# Nanobody design against a pithovirus DUF2493 domain-containing protein

The nanobody covered a largely hydrophobic patch of β-strands and loops on a DUF2493 domain-containing protein from pithoviruses. The patch took in the C-terminal end of the modelled sequence, which may be one domain of the protein, and was bordered by helices carrying lysines.

Target sequence: MSRVLVCGDRNWSDRKFLEDYLDKINIDTLIQGDCSGADIMAKDYAERKKIACLSFPALWNEYGNRAGPIRNALMLEEGKPDFVVAFHDDMENSKGSKDMKNKAKKAGLPVVVASHERIYLA

Starting nanobody (VHH) sequence: EVQLVESGGGLVQPGGSLTLSCAASGFTISTYVMAWYRQAPGKKRELVAGVETDGRPDYMDSVKGRFTISRDNAKNSVYLQMNSLRAEDTAVYYCAAASADTYLFSYWGQGTLVTVSS

Predicted complex (target, then binder):
């Protein structure tokens, strides 16, 4: 059983690709940041599959432009994932997904990038 | 039946070098992503280096330029060359394998201790 943190493109639209990946994992808990795109699709997946799901929305009113990075840190600290998967076709140009990647790698966690071209370890 | 066996750990002075080896049996590593993790006393296990099925490596920031991961599919083995060792590199080092489908590391060795001390 794994604790998986899902992040990625706020405009991710390929639900089947995301769900096909998650179906291969024996998921204990799904952790996501309540963003559009990959996060909401993963949340919907967890609800439909009756998988425990932790949501970490960014508190924009409280923290302004720091809300995203603070939420990402909380996802790692409180969510306690075993690994991170980011659904994104252009990871290098996404500040939010790169922030999560950098924090997760600093914490010693594997970061998997699931892109339509290929799946790889970041 | 599946087994990953690490070797090469030991006591070394700061600035020294060690080569860790991981021999796999019960499966062939050619279709697996291979990795080295480490766990220091009182800390969580952390990913140190990974090597893709095609040989592409990746490293945690603190070991880049000092450590080199490699795989030898013919010998069913993975290696970690550790140079310029520091006290903070002291840990039990684990070999791990993941299916390239999910990158979930599900096969683990028992570990080999590396101690960096004067």
């Amino acid at each position: 059983m794994s604790r998986v943190l899902v992040c990625g493109d706020r405009n991710w639209s390929d639900r089947k690709f995301l769900e096909d990946y998650l179906d291969k994992i024996n998921i204990d808990t799904l952790i996501q940041g309540d963003c559009s795109g990959a996060d909401i699709m993963a949340k919907d997946y967890a609800e439909r599959k009756k998988i425990a799901c932790l949501s970490f929305p960014a508190l924009w009113n409280e923290y302004g432009n720091r809300a995203g990075p603070i939420r990402n840190a909380l996802m790692l600290e409180e969510g306690k994932p075993d690994f991170v998967v980011a659904f994104h076709d252009d990871m290098e140009n996404s500040k939010g997904s790169k922030d999560m990647k950098n924090k997760a790698k600093k914490a010693g966690l594997p970061v998997v990038v699931a892109s339509h071209e290929r799946i790889y370890l970041a | 039946e599946v087994q990953l066996v690490e070797s090469g750990g030991g006591l070394v002075q700061p600035g020294g070098s060690l080569t860790l080896s991981c021999a796999a049996s019960g499966f062939t590593i050619s279709t697996y992503v291979m990795a080295w993790y480490r766990q220091a006393p009182g800390k969580k296990r952390e990913l140190v280096a990974g090597v893709e099925t095609d040989g592409r490596p990746d490293y945690m920031d603190s070991v880049k330029g000092r450590f080199t991961i490699s795989r030898d599919n013919a010998k069913n083995s993975v290696y970690l060359q550790m140079n310029s060792l520091r006290a903070e590199d002291t840990a039990v080092y684990y070999c791990a394998a993941a299916s390239a489908d999910t990158y979930l590391f599900s096969y683990w060795g028992q570990g080999t201790l590396v101690t960096v001390s004067s």

All structures and outcomes here were computed by a structure prediction model rather than measured, so real binding may differ.

In the starting design, the binder's CDR3 lay against target strand residues F83, V112 and I119 to L121, and reached Y21 and K24 on a helix. CDR2 met the target's L121 and K105, while the binder's framework residues Y37, E46 and L47 rested on the target loop containing G108 and P110. A script chose the swaps, and each variant was made from the best design so far and compared with it.

1. Y103P was predicted to be deleterious. In CDR3, the binder's Y103 had packed against target V112, I119, Y120 and L121 and made a hydrogen bond to the backbone of I119. With proline, the binder could not be placed with confidence. Proline has much less reach than tyrosine and restricts the backbone, so it may have both uncovered this patch and distorted the loop.

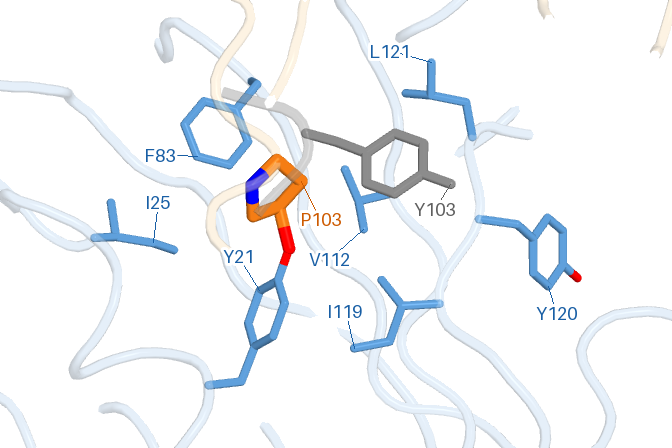
Y103P is shown with the old side chain in gray, the new one in orange and target residues in blue, including V112, I119, Y120 and L121. The close-ups each come from a single predicted structure, whose polar contacts are dashed; the text goes by what most predictions agree on, which may be fewer bonds.

2. Y103D weakened predicted binding. No reliable pose emerged to show what replaced the tyrosine's contacts with the target strands. Aspartate is short and charged, and burying it against target V112 and L121 would probably cost its interactions with water while returning little packing.

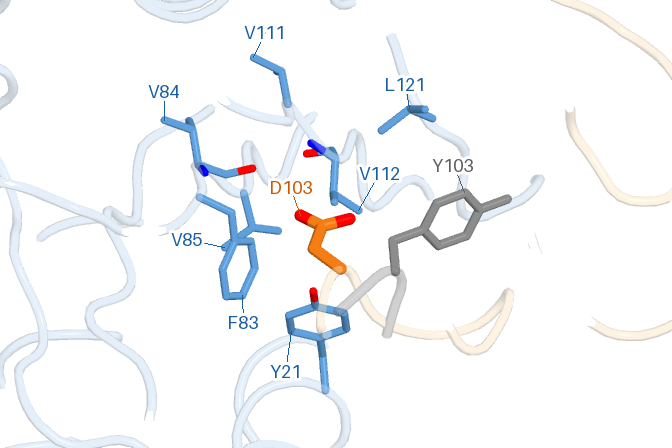
Y103D is laid onto the earlier design's pose, among target residues including Y21, F83, V112 and L121.

3. With T102Q, predicted affinity fell. The binder's T102, also in CDR3, had made a backbone hydrogen bond to target Y21 and leaned on K24, but the variant's placement was too uncertain to assign contacts. Glutamine keeps the same backbone groups, which suggests that the compact, branched threonine side chain helped the loop sit against the helix.

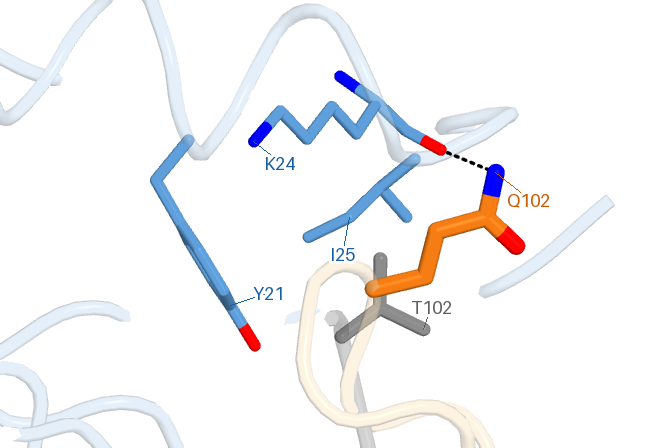
T102Q is shown beside target Y21, K24 and I25.

4. The E52I variant was predicted to bind more weakly. In CDR2, the binder's E52 had formed a hydrogen bond with the backbone of target L121. An isoleucine side chain cannot make that bond, and its loss may be why the variant had no well-defined position on the target.

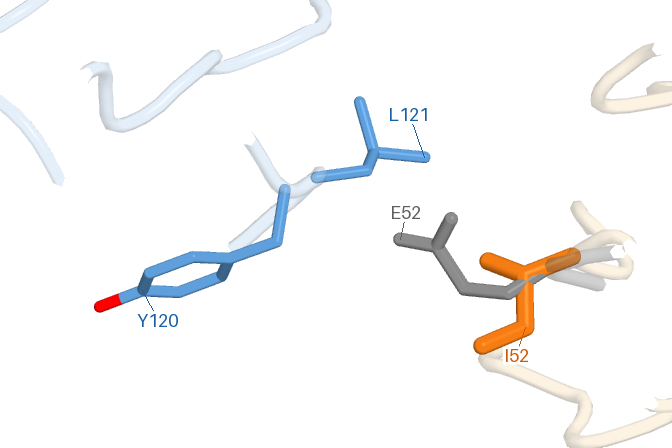
E52I is shown with target Y120 and L121.

5. Y103E lowered predicted affinity. Glutamate reaches farther than aspartate, but it too left the pose unresolved. Extra length apparently could not make up for putting a negative charge where the tyrosine ring had covered target V112, I119, Y120 and L121.

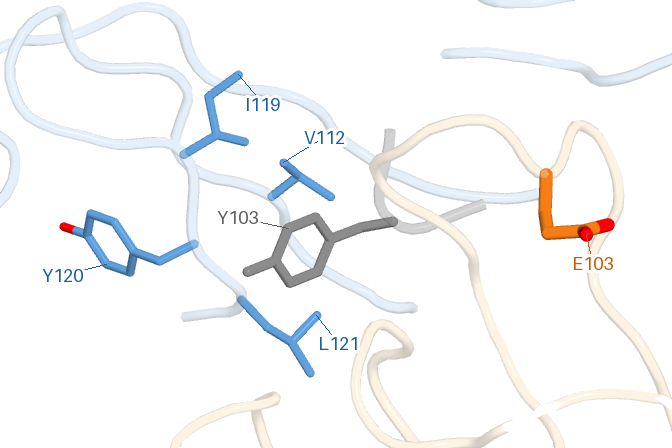
Y103E is superimposed on the earlier design's pose, with target V112, I119, Y120 and L121.

6. Predicted binding was weaker with T102A. The model gave no dependable arrangement to compare with threonine's contacts at target Y21 and K24. Since a smaller side chain had now fared poorly as well as a longer one, crowding alone was an unlikely explanation. Threonine's shape or its hydroxyl may have mattered.

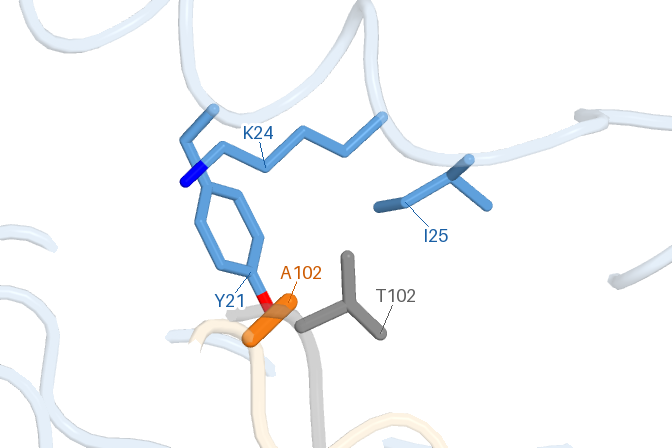
T102A is shown next to target Y21, K24 and I25.

7. E52L was predicted to be deleterious. Like isoleucine, leucine removed the carboxylate that had bonded to the backbone of target L121, and the binder's position became uncertain. Although the neighbouring target side chains were hydrophobic, the relevant partner for this position seemed to be the polar main chain.

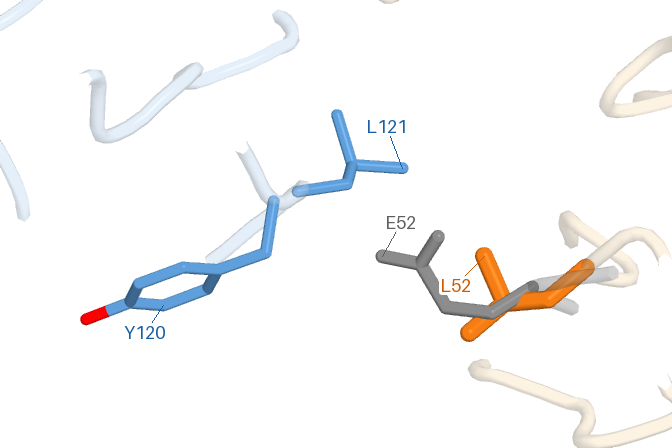
E52L is shown beside target Y120 and L121.

8. The double swap E52L/D58S reduced predicted affinity. It removed both acidic groups through which CDR2 had held the target, E52 at the L121 backbone and D58 in a salt bridge with K105, and no trustworthy pose resulted. E52L had been unfavorable alone, so the effect of serine could not be separated. The starting sequence remained the best design so far.

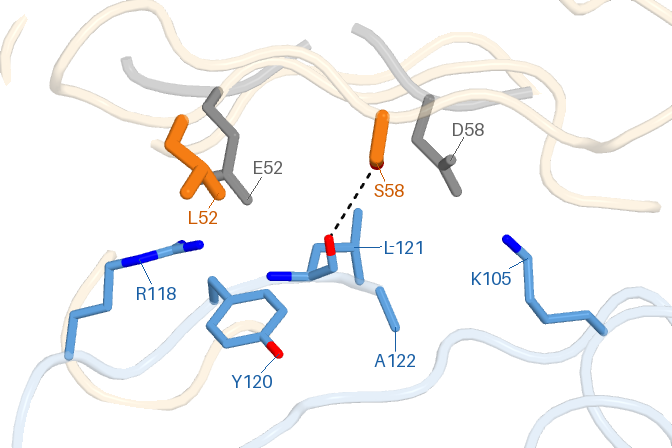
E52L/D58S is shown with target K105, R118, Y120, L121 and A122.

9. D58E/A100P was predicted to bind far more tightly. The binder's E58 kept the salt bridge with target K105 and added packing against L121 and A122, plausibly because glutamate is longer by one methylene group. Position 100 in CDR3 had no lasting contact with the target as either alanine or proline, though proline may have stiffened the loop in a useful shape. Neither swap was tried alone, so the gain belonged to the pair, and both were carried forward.

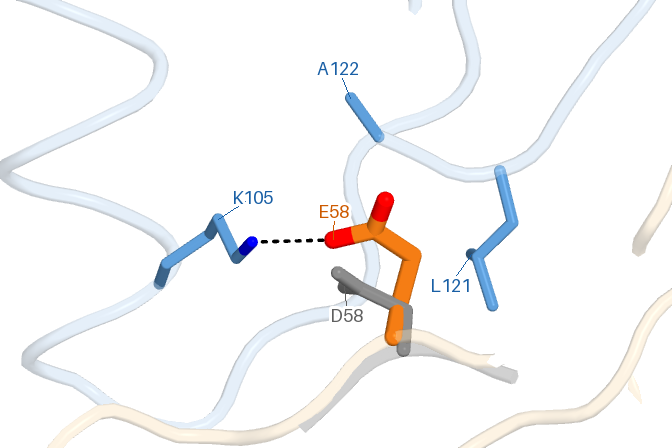
D58E is shown with target K105, L121 and A122.

10. With L104V, predicted affinity rose. This CDR3 position lay against target I25 and F83 both before and after the swap, and the binder's nearby T102 now reached I25 as well. The shorter, β-branched valine may have let the loop settle closer while still covering the same hydrophobic spot. V104 became part of the best design so far.

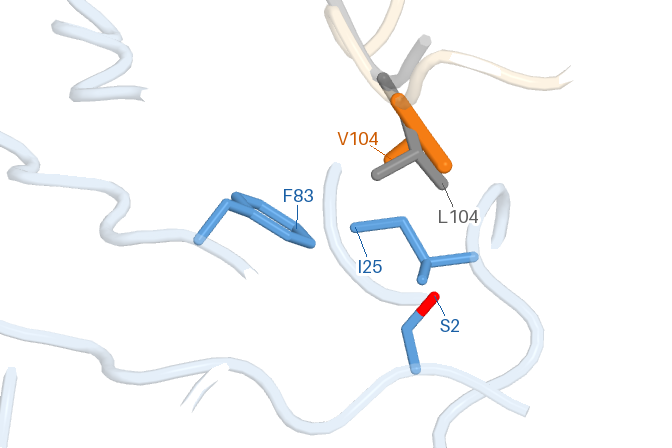
L104V is shown among target S2, I25 and F83.

11. Y103H was predicted to be beneficial. Histidine kept the packing against target V112, I119, Y120 and L121 but gave up the hydrogen bond to the I119 backbone. Elsewhere, the binder's E52 gained contact with target Y120 and its framework M60 with target K105, while its K64 no longer sat close to the like charge of K105. A smaller ring may have preserved the flat packing surface and allowed the rest of the binder to seat better. H103 was carried forward.

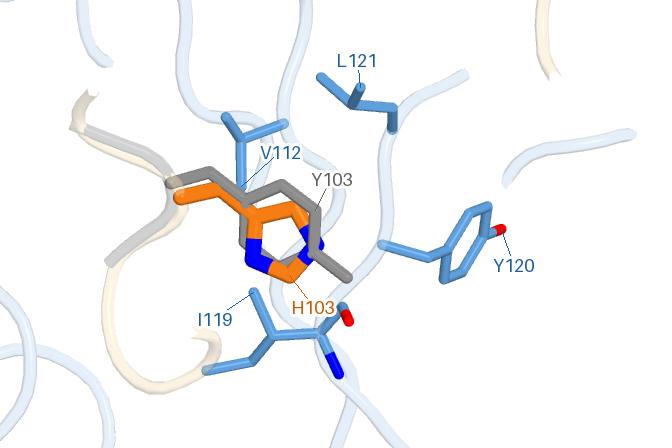
Y103H is shown against target V112, I119, Y120 and L121.

12. Predicted binding was much weaker with E58L/H103Q. The binder's L58 still touched target L121 and A122 but could not form the salt bridge with K105. Its Q103 stayed on target V112, I119 and Y120 but lost L121, which the binder's F105 now contacted. The binder's E52 also lost both its contact with target Y120 and its hydrogen bond to L121. The missing charge, the missing ring or both could have been responsible, and neither swap was kept.

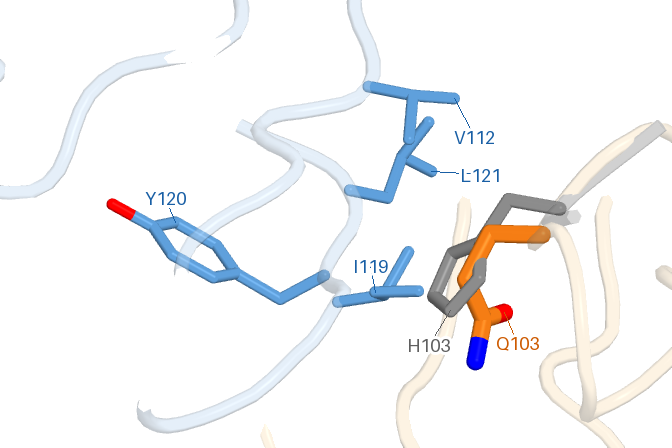
H103Q is shown with target V112, I119, Y120 and L121.

13. E52V caused a large fall in predicted affinity. Glutamate had rested on target Y120 and bonded to the L121 backbone, whereas valine made no consistent contact. The binder's V33 and F105 picked up contacts with target L121, and F105 with P110, but its framework E46 and L47 lost their packing on target G108 and P110, respectively. Changes this widespread suggested that E52 helped orient the whole nanobody, in keeping with the isoleucine and leucine results.

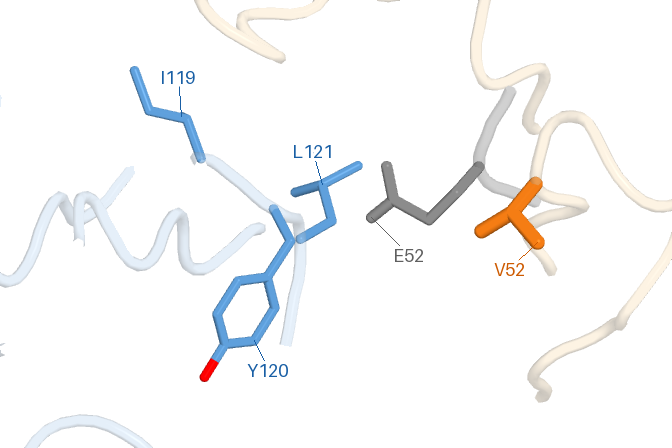
E52V is shown near target I119, Y120 and L121.

14. R56Q/T102I was predicted to bind more weakly. In CDR2, Q56 removed a positive charge near target R118 and made no stable contact of its own. In CDR3, I102 kept the backbone hydrogen bond to target Y21 and the packing on Y21 and K24, but lost I25, while the binder's D101 gained a salt bridge with K24. The charge changes looked favorable, so the contacts explained the result only in part. A preference for threonine at 102 would fit the earlier variants, but the two swaps were not separated.

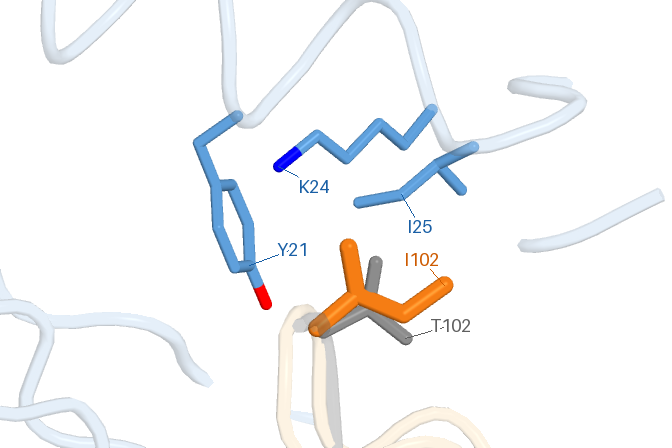
T102I is shown alongside target Y21, K24 and I25.

15. S99T/S106T was predicted to be neutral. Neither CDR3 position engaged the target persistently, as serine or as threonine, so the added methyl groups probably had little to gain or disturb. The best design so far kept both serines.

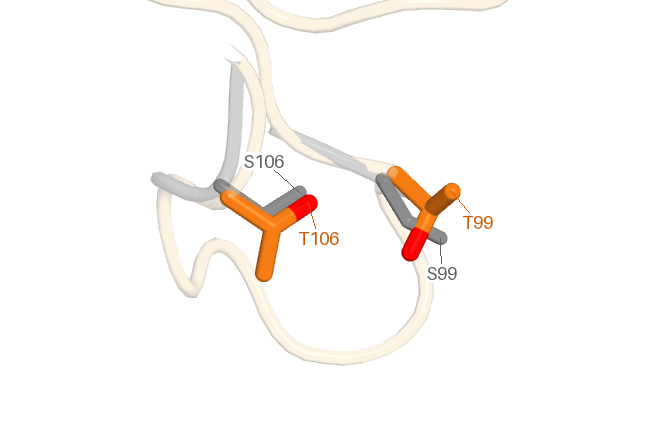
S99T/S106T is shown with no target residue close enough to be drawn.

16. D101G/H103Y was predicted to be strongly deleterious. The binder's D101 had only grazed target Y21, K24 and I119, and glycine just brushed Y21 and I119. Tyrosine restored the hydrogen bond to the I119 backbone, but the binder's E52, M60 and T102 lost their packing on target Y120, K105 and Y21, respectively, and its K64 again approached K105. Much of this reversed the changes in variant 11, which pointed to tyrosine as part of the cause. Glycine may have added to the loss by loosening CDR3, though it was not tested alone.

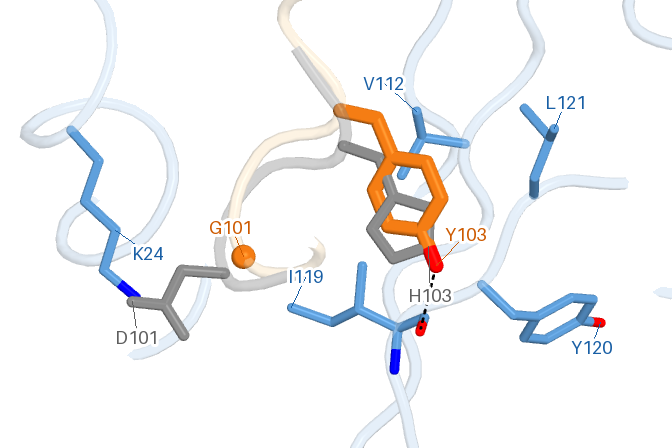
D101G/H103Y is shown with target K24, V112, I119, Y120 and L121.

The best design overall was variant 11, which carried D58E/A100P/Y103H/L104V. It was predicted to bind far more tightly than the starting nanobody, and its interface was modelled with confidence.

Final nanobody sequence: EVQLVESGGGLVQPGGSLTLSCAASGFTISTYVMAWYRQAPGKKRELVAGVETDGRPEYMDSVKGRFTISRDNAKNSVYLQMNSLRAEDTAVYYCAAASPDTHVFSYWGQGTLVTVSS

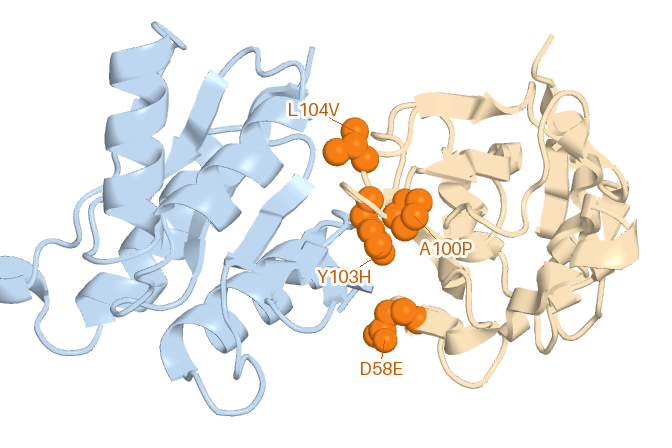
The whole final complex is shown with the target in pale blue, the binder in pale orange and the side chains that differ from the start as orange spheres.

Against this target, the predictions favored a binder with compact CDR3 side chains on the hydrophobic patch. Position 103 did best with a ring over target V112 and I119 to L121, and histidine was preferred to tyrosine even at the cost of a hydrogen bond. Valine suited position 104, against target I25 and F83, better than leucine did. Threonine was the best residue tried at 102, where it met target Y21, K24 and I25.

In CDR2, the predictions favored acidic anchors: glutamate at 52 for the backbone of target L121, and glutamate at 58 for K105, the latter introduced together with proline at 100. The binder's framework residues E46, L47 and M60 completed the interface around target K105, G108 and P110, but were never varied. The single swaps to avoid were aliphatic residues at 52, proline or an acidic residue at 103, and alanine or glutamine at 102. The pairs E58L/H103Q, R56Q/T102I and D101G/H103Y were also predicted to weaken binding.